Biochemist: The target is gamma-glutamylcyclotransferase from Cytophagales, possibly just one domain of it: MKKQANYLFVYGTLMRGFNNPFAATLRKHSSFAGLGHFTGELYRISWYPGALYLPKSTTSVHGEVYKLIHFETLIEQLDLYEEIDSNEAQSLYIRREVPVMTERQEVISCWTYLYNQPVLAADLIPSGRFTA

The starting nanobody, numbered sequentially along its chain, is: QVQLVESGGGVVQAGGSLRLSCAASGSNWRIRKAAWYRQAPGNVRRLVAAIDARFNFSNYEDSVRGRFTISRDNAENTVSLQMNSLKPEDTAIYYCNVPLRNEITRRWLDSWGQGTQVTVSS

Here is the predicted structure of the unmutated complex.
């Protein structure tokens, strides 16, 4: 991938079907680019999930891909929602680029919010799919 | 030390109301997101209601929508669950769950209350 496109991959409460004003804001300022997945593990943290990017995992995290229309303004709001801290260790989530495989078998580099606090193995969601 | 203190449970007749409360005690720990879960005998713990206290939006499990209201008082560092039109199937132990943020150290602590019994008699 020679040039970063402004794509966001969401796998949790920012997906369609969640009553979340930040999910509504995302939809207003982006276009849906399809379903996809990245290699990793998905955990149930609470009423919200957390994903780890693990390129050697046999499991995947499934979600939705959006092309962002006004990246800088929108991403600042989403960073606040996801509790990004200037000290990375103190962030609830961290924003990273991951390779997302789409349903059309294309790989798109997407931003995503990866969980940045401890997880418990018992909380693993084996399907890699978060539902309300 | 930080603790979540739950209150407001008890025994009530069907059609009645209860208000559960969950307060964070401890210096500099703040409620930012919160949820109420319940566990009926022989069942797994299930989400009832959740709120993002920072942005004041909430979600409810379908069976309680319209009857229960989750709310937060930032000044009191407390989350409440108002439960109206109670039914016998609402009988359970109710737990609050709160990822707490320390305002000084900025550390996270995922915290659970001890549970409070709600019993709804027919």
């Amino acid at each position: 991938m020679k040039k970063q496109a402004n794509y966001l991959f969401v796998y949790g409460t920012l997906m369609r079907g969640f009553n979340n004003p930040f999910a509504a804001t995302l939809r207003k300022h982006s276009s849906f680019a399809g379903l996809g997945h990245f290699t990793g593990e998905l955990y149930r943290i609470s009423w919200y999930p957390g994903a780890l990017y693990l390129p050697k995992s046999t499991t995947s995290v499934h979600g939705e891909v959006y092309k962002l229309i006004h990246f800088e303004t929108l991403i600042e709001q989403l960073d606040l929602y996801e509790e990004i801290d200037s000290n990375e260790a103190q962030s609830l989530y961290i924003r990273r680029e991951v390779p997302v495989m789409t349903e059309r078998q294309e790989v798109i580099s997407c931003w995503t919010y990866l969980y940045n606090q401890p997880v418990l193995a018992a909380d693993l969601i084996p399907s890699g799919r978060f539902t309300a | 030390q930080v603790q979540l203190v739950e209150s407001g449970g008890g025994v009530v007749q069907a059609g009645g109301s209860l208000r559960l409360s969950c307060a964070a005690s401890g210096s500099n720990w703040r409620i930012r997101k919160a949820a109420w879960y319940r566990q009926a005998p022989g069942n797994v713990r299930r989400l009832v209601a959740a709120i993002d206290a920072r942005f004041n939006f909430s979600n409810y499990e379908d069976s309680v929508r319209g009857r229960f209201t989750i709310s937060r008082d930032n000044a009191e560092n407390t989350v409440s669950l108002q439960m109206n039109s109670l039914k016998p199937e609402d009988t359970a132990i109710y737990y609050c769950n709160v990822p707490l943020r320390n305002e000084i150290t900025r550390r996270w602590l995922d915290s659970w209350g001890q549970g409070t019994q709600v019993t709804v008699s027919s």

Structural biologist: Every structure and outcome here is computed, and none has been confirmed by experiment.

Biochemist: What does R to V at position 106, in the binder's CDR3, do?

Structural biologist: Predicted affinity is much lower. R106 lies against the target's D85 and Q90 and forms a salt bridge with D85. Valine, short and uncharged, keeps only the Q90 contact, and the binder's R101 loses its hydrogen bond to the Q90 backbone.

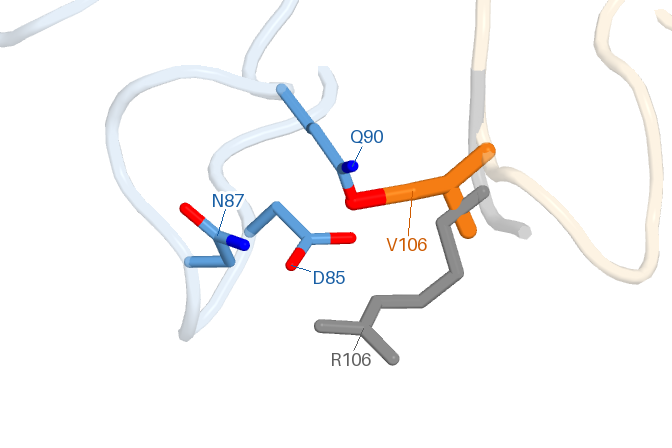
R to V at position 106 beside D85, N87 and Q90, with the old side chain gray, the new one orange and target residues blue. Dashes in these pictures mark polar contacts in a single prediction; some don't hold up in repeat predictions, and the text doesn't count them.

Biochemist: And R to T at the same position?

Structural biologist: Again, predicted affinity falls sharply. Threonine is polar but also gives up D85, and a new salt bridge from the binder's R101 to the target's E83 does not compensate. This site seems to need arginine's reach and charge, so the starting design remains the current lead.

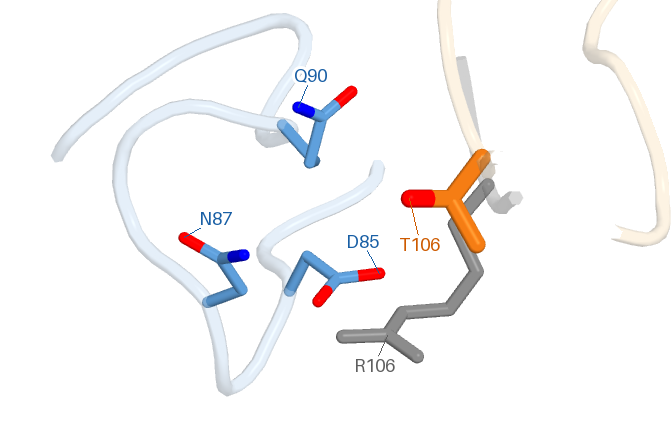
R to T at position 106, with the target's D85, N87 and Q90.

Biochemist: What about D to V at position 52, in CDR2?

Structural biologist: That design has far lower predicted affinity. Aspartate only grazes the target's Y81, whereas valine rests against both W47 and Y81. However, the binder's R54 loses its hydrogen bond to the Y81 backbone and fits less closely against E83. Aspartate may help organize the loop.

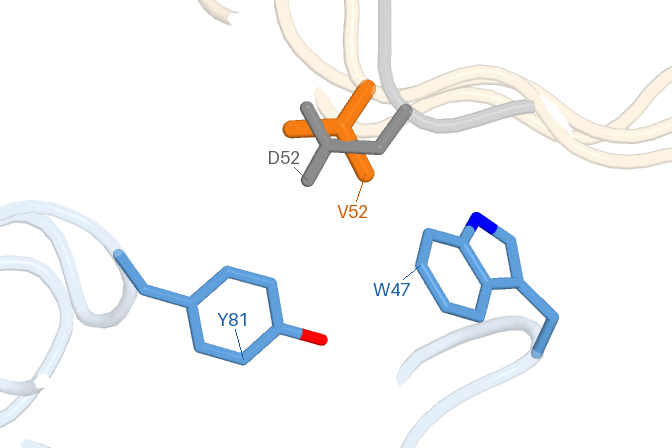
D to V at position 52, with the target's W47 and Y81.

Biochemist: How does D to L at position 110, in CDR3, fare?

Structural biologist: Predicted affinity is higher, making this the current lead. Aspartate hardly reaches the target's I45, while leucine settles against it, probably a better match for that hydrophobic side chain. The binder's A34, D52 and F57 also gain contacts with W47, though F57 leaves F22.

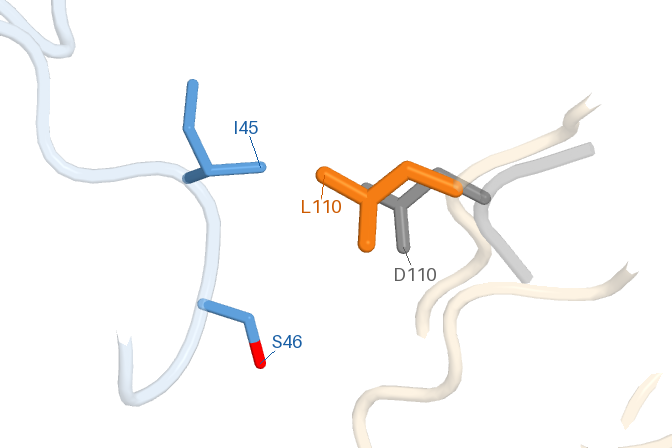
D to L at position 110, with the target's I45 and S46.

Biochemist: Suppose we combine A to V at position 53, in CDR2, with L to I at position 110.

Structural biologist: The pair raises predicted affinity, and both substitutions enter the current lead. Neither residue at 53 touches the target consistently, and isoleucine meets I45 as leucine does. Elsewhere, the binder's S58 gains a backbone hydrogen bond to N19, and P99 now touches S46. Neither substitution can be credited alone.

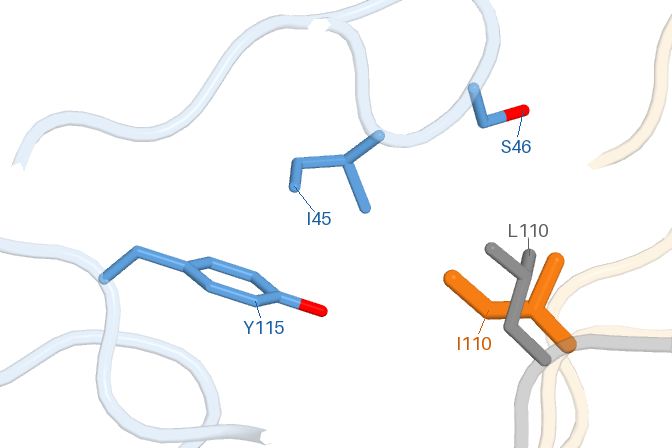
L to I at position 110, with the target's I45, S46 and Y115.

Biochemist: What happens with R to E at position 107, in CDR3?

Structural biologist: Predicted affinity is about the same, so the current lead stands. Both residues merely brush the target's Q90, which probably explains why reversing the charge matters so little.

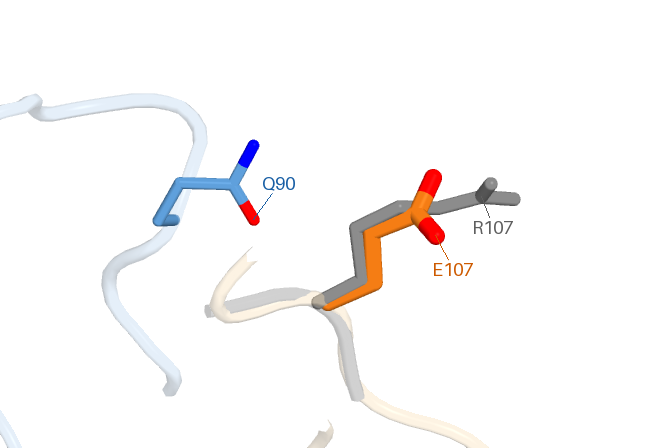
R to E at position 107, with the target's Q90.

Biochemist: And N to D at position 59, in CDR2?

Structural biologist: There is no clear change in predicted affinity, and asparagine stays. The similarly shaped aspartate still lies against the target's N19 and hydrogen-bonds to its backbone.

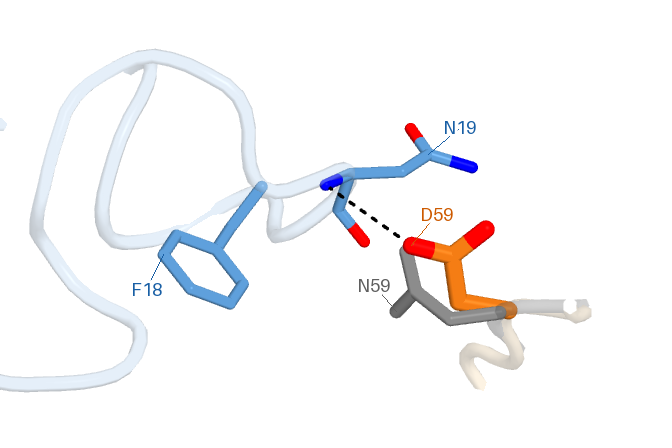
N to D at position 59, with the target's F18 and N19.

Biochemist: What does I to Y at position 110 do?

Structural biologist: It leaves predicted affinity essentially level, so isoleucine is kept. Tyrosine retains the contact with the target's I45 and adds a hydrogen bond to its backbone. Meanwhile the binder's A35 loses W47, and P99 loses S46 and Y48, so gains and losses may cancel.

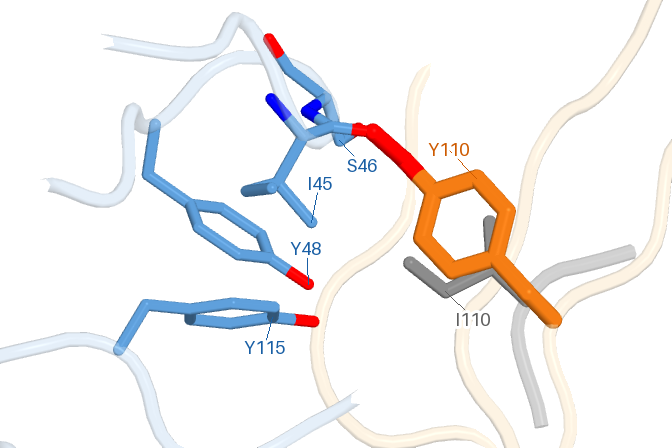
I to Y at position 110, with the target's I45, S46, Y48 and Y115.

Biochemist: What about R to Y at position 32 with A to S at position 34, both in CDR1?

Structural biologist: Predicted affinity is far lower. In the current lead, R32 forms a salt bridge with the target's E83, and A34 makes a backbone hydrogen bond to W47. The new design cannot be placed reliably on the target, so its contacts are unknown and either substitution could be responsible.

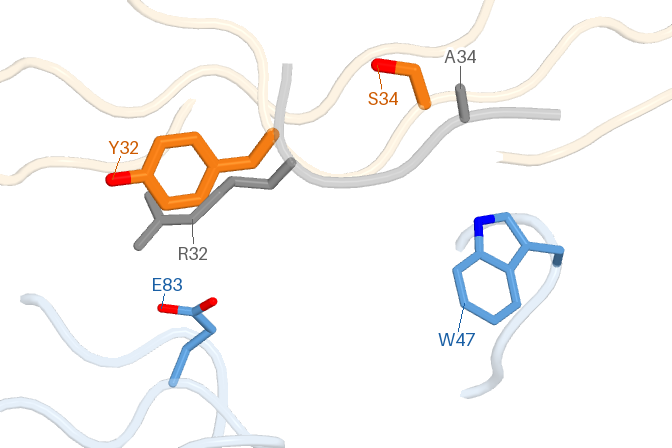
R to Y at position 32 and A to S at position 34, with the target's W47 and E83.

Biochemist: How about P to L at position 99, in CDR3?

Structural biologist: This design has higher predicted affinity and becomes the current lead. Proline sits against the target's S46 and Y48, while leucine reaches L92 instead. That hydrophobic pairing plausibly outweighs the losses, which include the binder's A35 contact with W47. The framework's Y37 also shifts a hydrogen bond from the backbone of S46 to its side chain.

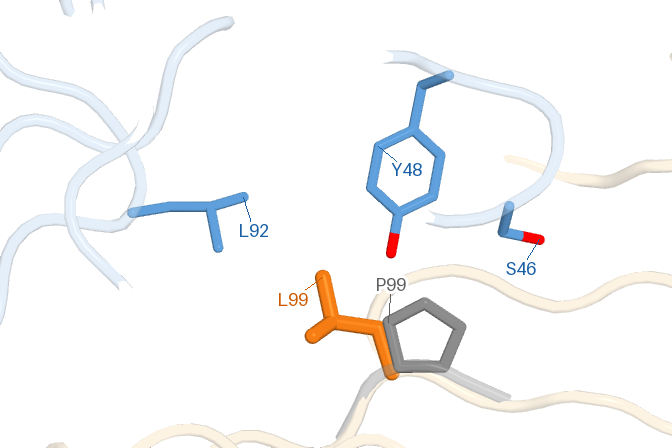
P to L at position 99, with the target's S46, Y48 and L92.

Biochemist: Take D to K at position 52 together with T to W at position 105, in CDR3.

Structural biologist: Predicted affinity drops steeply. Lysine keeps the contact with the target's W47 and adds a hydrogen bond to the Y81 backbone and a salt bridge with E83. But tryptophan lacks threonine's backbone hydrogen bond to Q90, and the binder's F57 comes away from W47 and Y81. Lysine may crowd its neighbors, though the two effects cannot be separated.

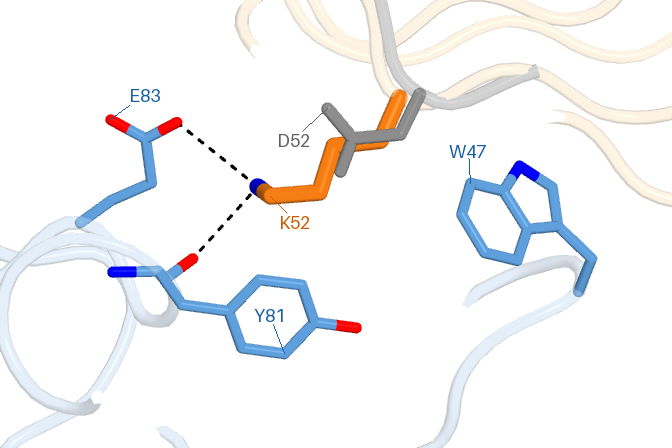
D to K at position 52, with the target's W47, Y81 and E83.

Biochemist: What does R to H at position 32 do by itself?

Structural biologist: Predicted affinity hardly moves, and arginine is retained. Histidine replaces the salt bridge to the target's E83 with a hydrogen bond, suggesting that a polar partner is enough here.

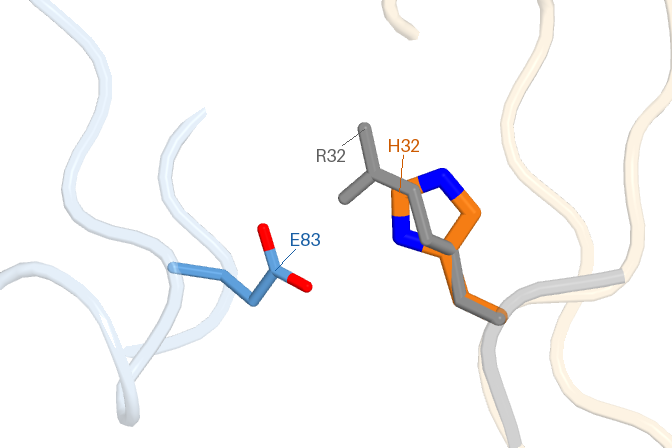
R to H at position 32, with the target's E83.

Biochemist: And F to L at position 57, in CDR2, with R to I at position 106?

Structural biologist: Together they lower predicted affinity. Phenylalanine spans the target's N20, P21, W47 and Y81, whereas the smaller leucine touches only P21 and F22. The binder's N59 also loses N19. Isoleucine gives up the D85 salt bridge, as valine and threonine do, so position 57's share of the decline is unclear.

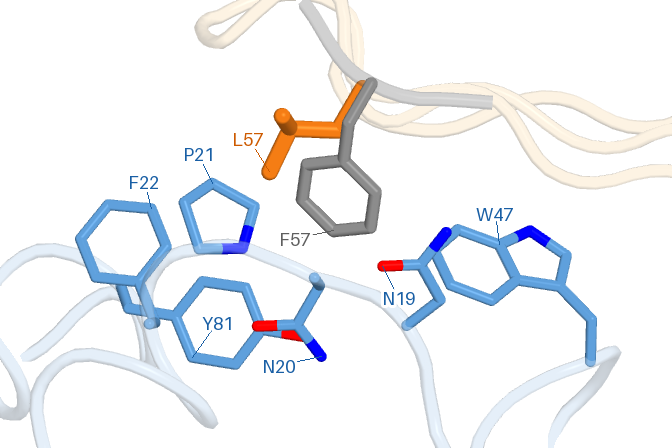
F to L at position 57, with the target's N19, N20, P21, F22, W47 and Y81.

Biochemist: What about K to L at position 33, in CDR1, with R to Y at position 54, in CDR2?

Structural biologist: Predicted affinity is lower than the current lead's. Leucine lies against the target's W47 and Y48, as lysine does. Tyrosine loses arginine's salt bridge with E83 and finds no lasting partner. That looks the likelier cause, but neither substitution appears alone.

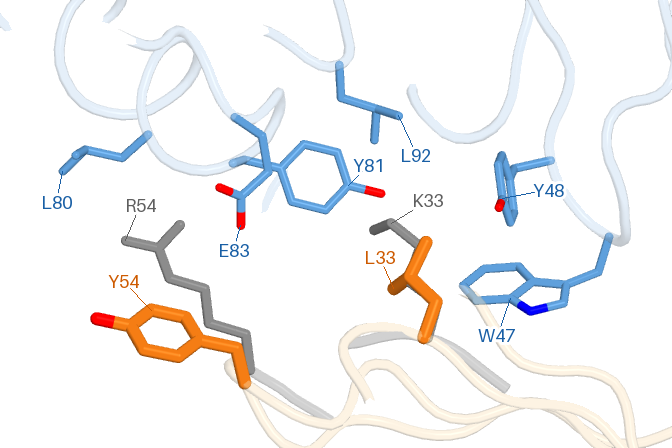
K to L at position 33 and R to Y at position 54, with the target's W47, Y48, L80, Y81, E83 and L92.

Biochemist: How does A to F at position 50, in CDR2, fare?

Structural biologist: Predicted affinity is roughly unchanged, so alanine stays. Both residues touch the target's W47, and the larger ring brings no evident benefit, while the binder's N59 loses its hold on N19.

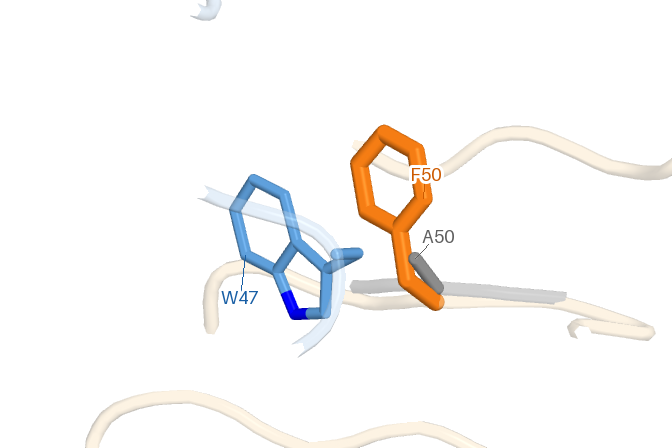
A to F at position 50, with the target's W47.

Biochemist: Which design is best overall?

Structural biologist: The current lead, with A to V at position 53, P to L at position 99 and D to I at position 110. Its predicted affinity is much higher than the starting design's, and its interface is modelled with confidence: QVQLVESGGGVVQAGGSLRLSCAASGSNWRIRKAAWYRQAPGNVRRLVAAIDVRFNFSNYEDSVRGRFTISRDNAENTVSLQMNSLKPEDTAIYYCNVLLRNEITRRWLISWGQGTQVTVSS

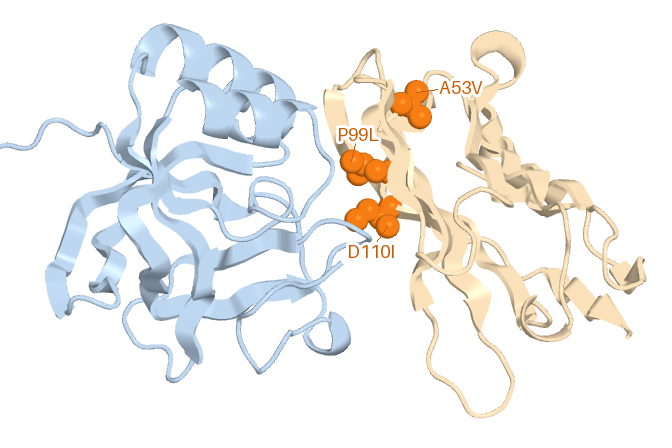
The whole final complex, target pale blue and binder pale orange, with side chains that differ from the start as orange spheres.

Biochemist: What does this target want from a binder?

Structural biologist: The predictions favor hydrophobic contacts alongside well-placed positive charges. The target's W47 is surrounded by the binder's K33, A34, Y37, L47, A50, D52 and F57. The binder's aromatic F55 and F57 cover the patch around P21, F22 and Y81, while W108 meets E83, L92 and Q117. Leucine at 99 suits the target's L92, and isoleucine or tyrosine at 110 suits I45.

For the target's acidic residues, the predictions favor R101 and R106 facing D85, and R54 with arginine or histidine at 32 facing E83. Positions 50, 59 and 107 tolerate the substitutions tried. The predictions argue against short, uncharged residues at 106, aspartate at 110, and replacing D52, where added contacts come with losses for its neighbors.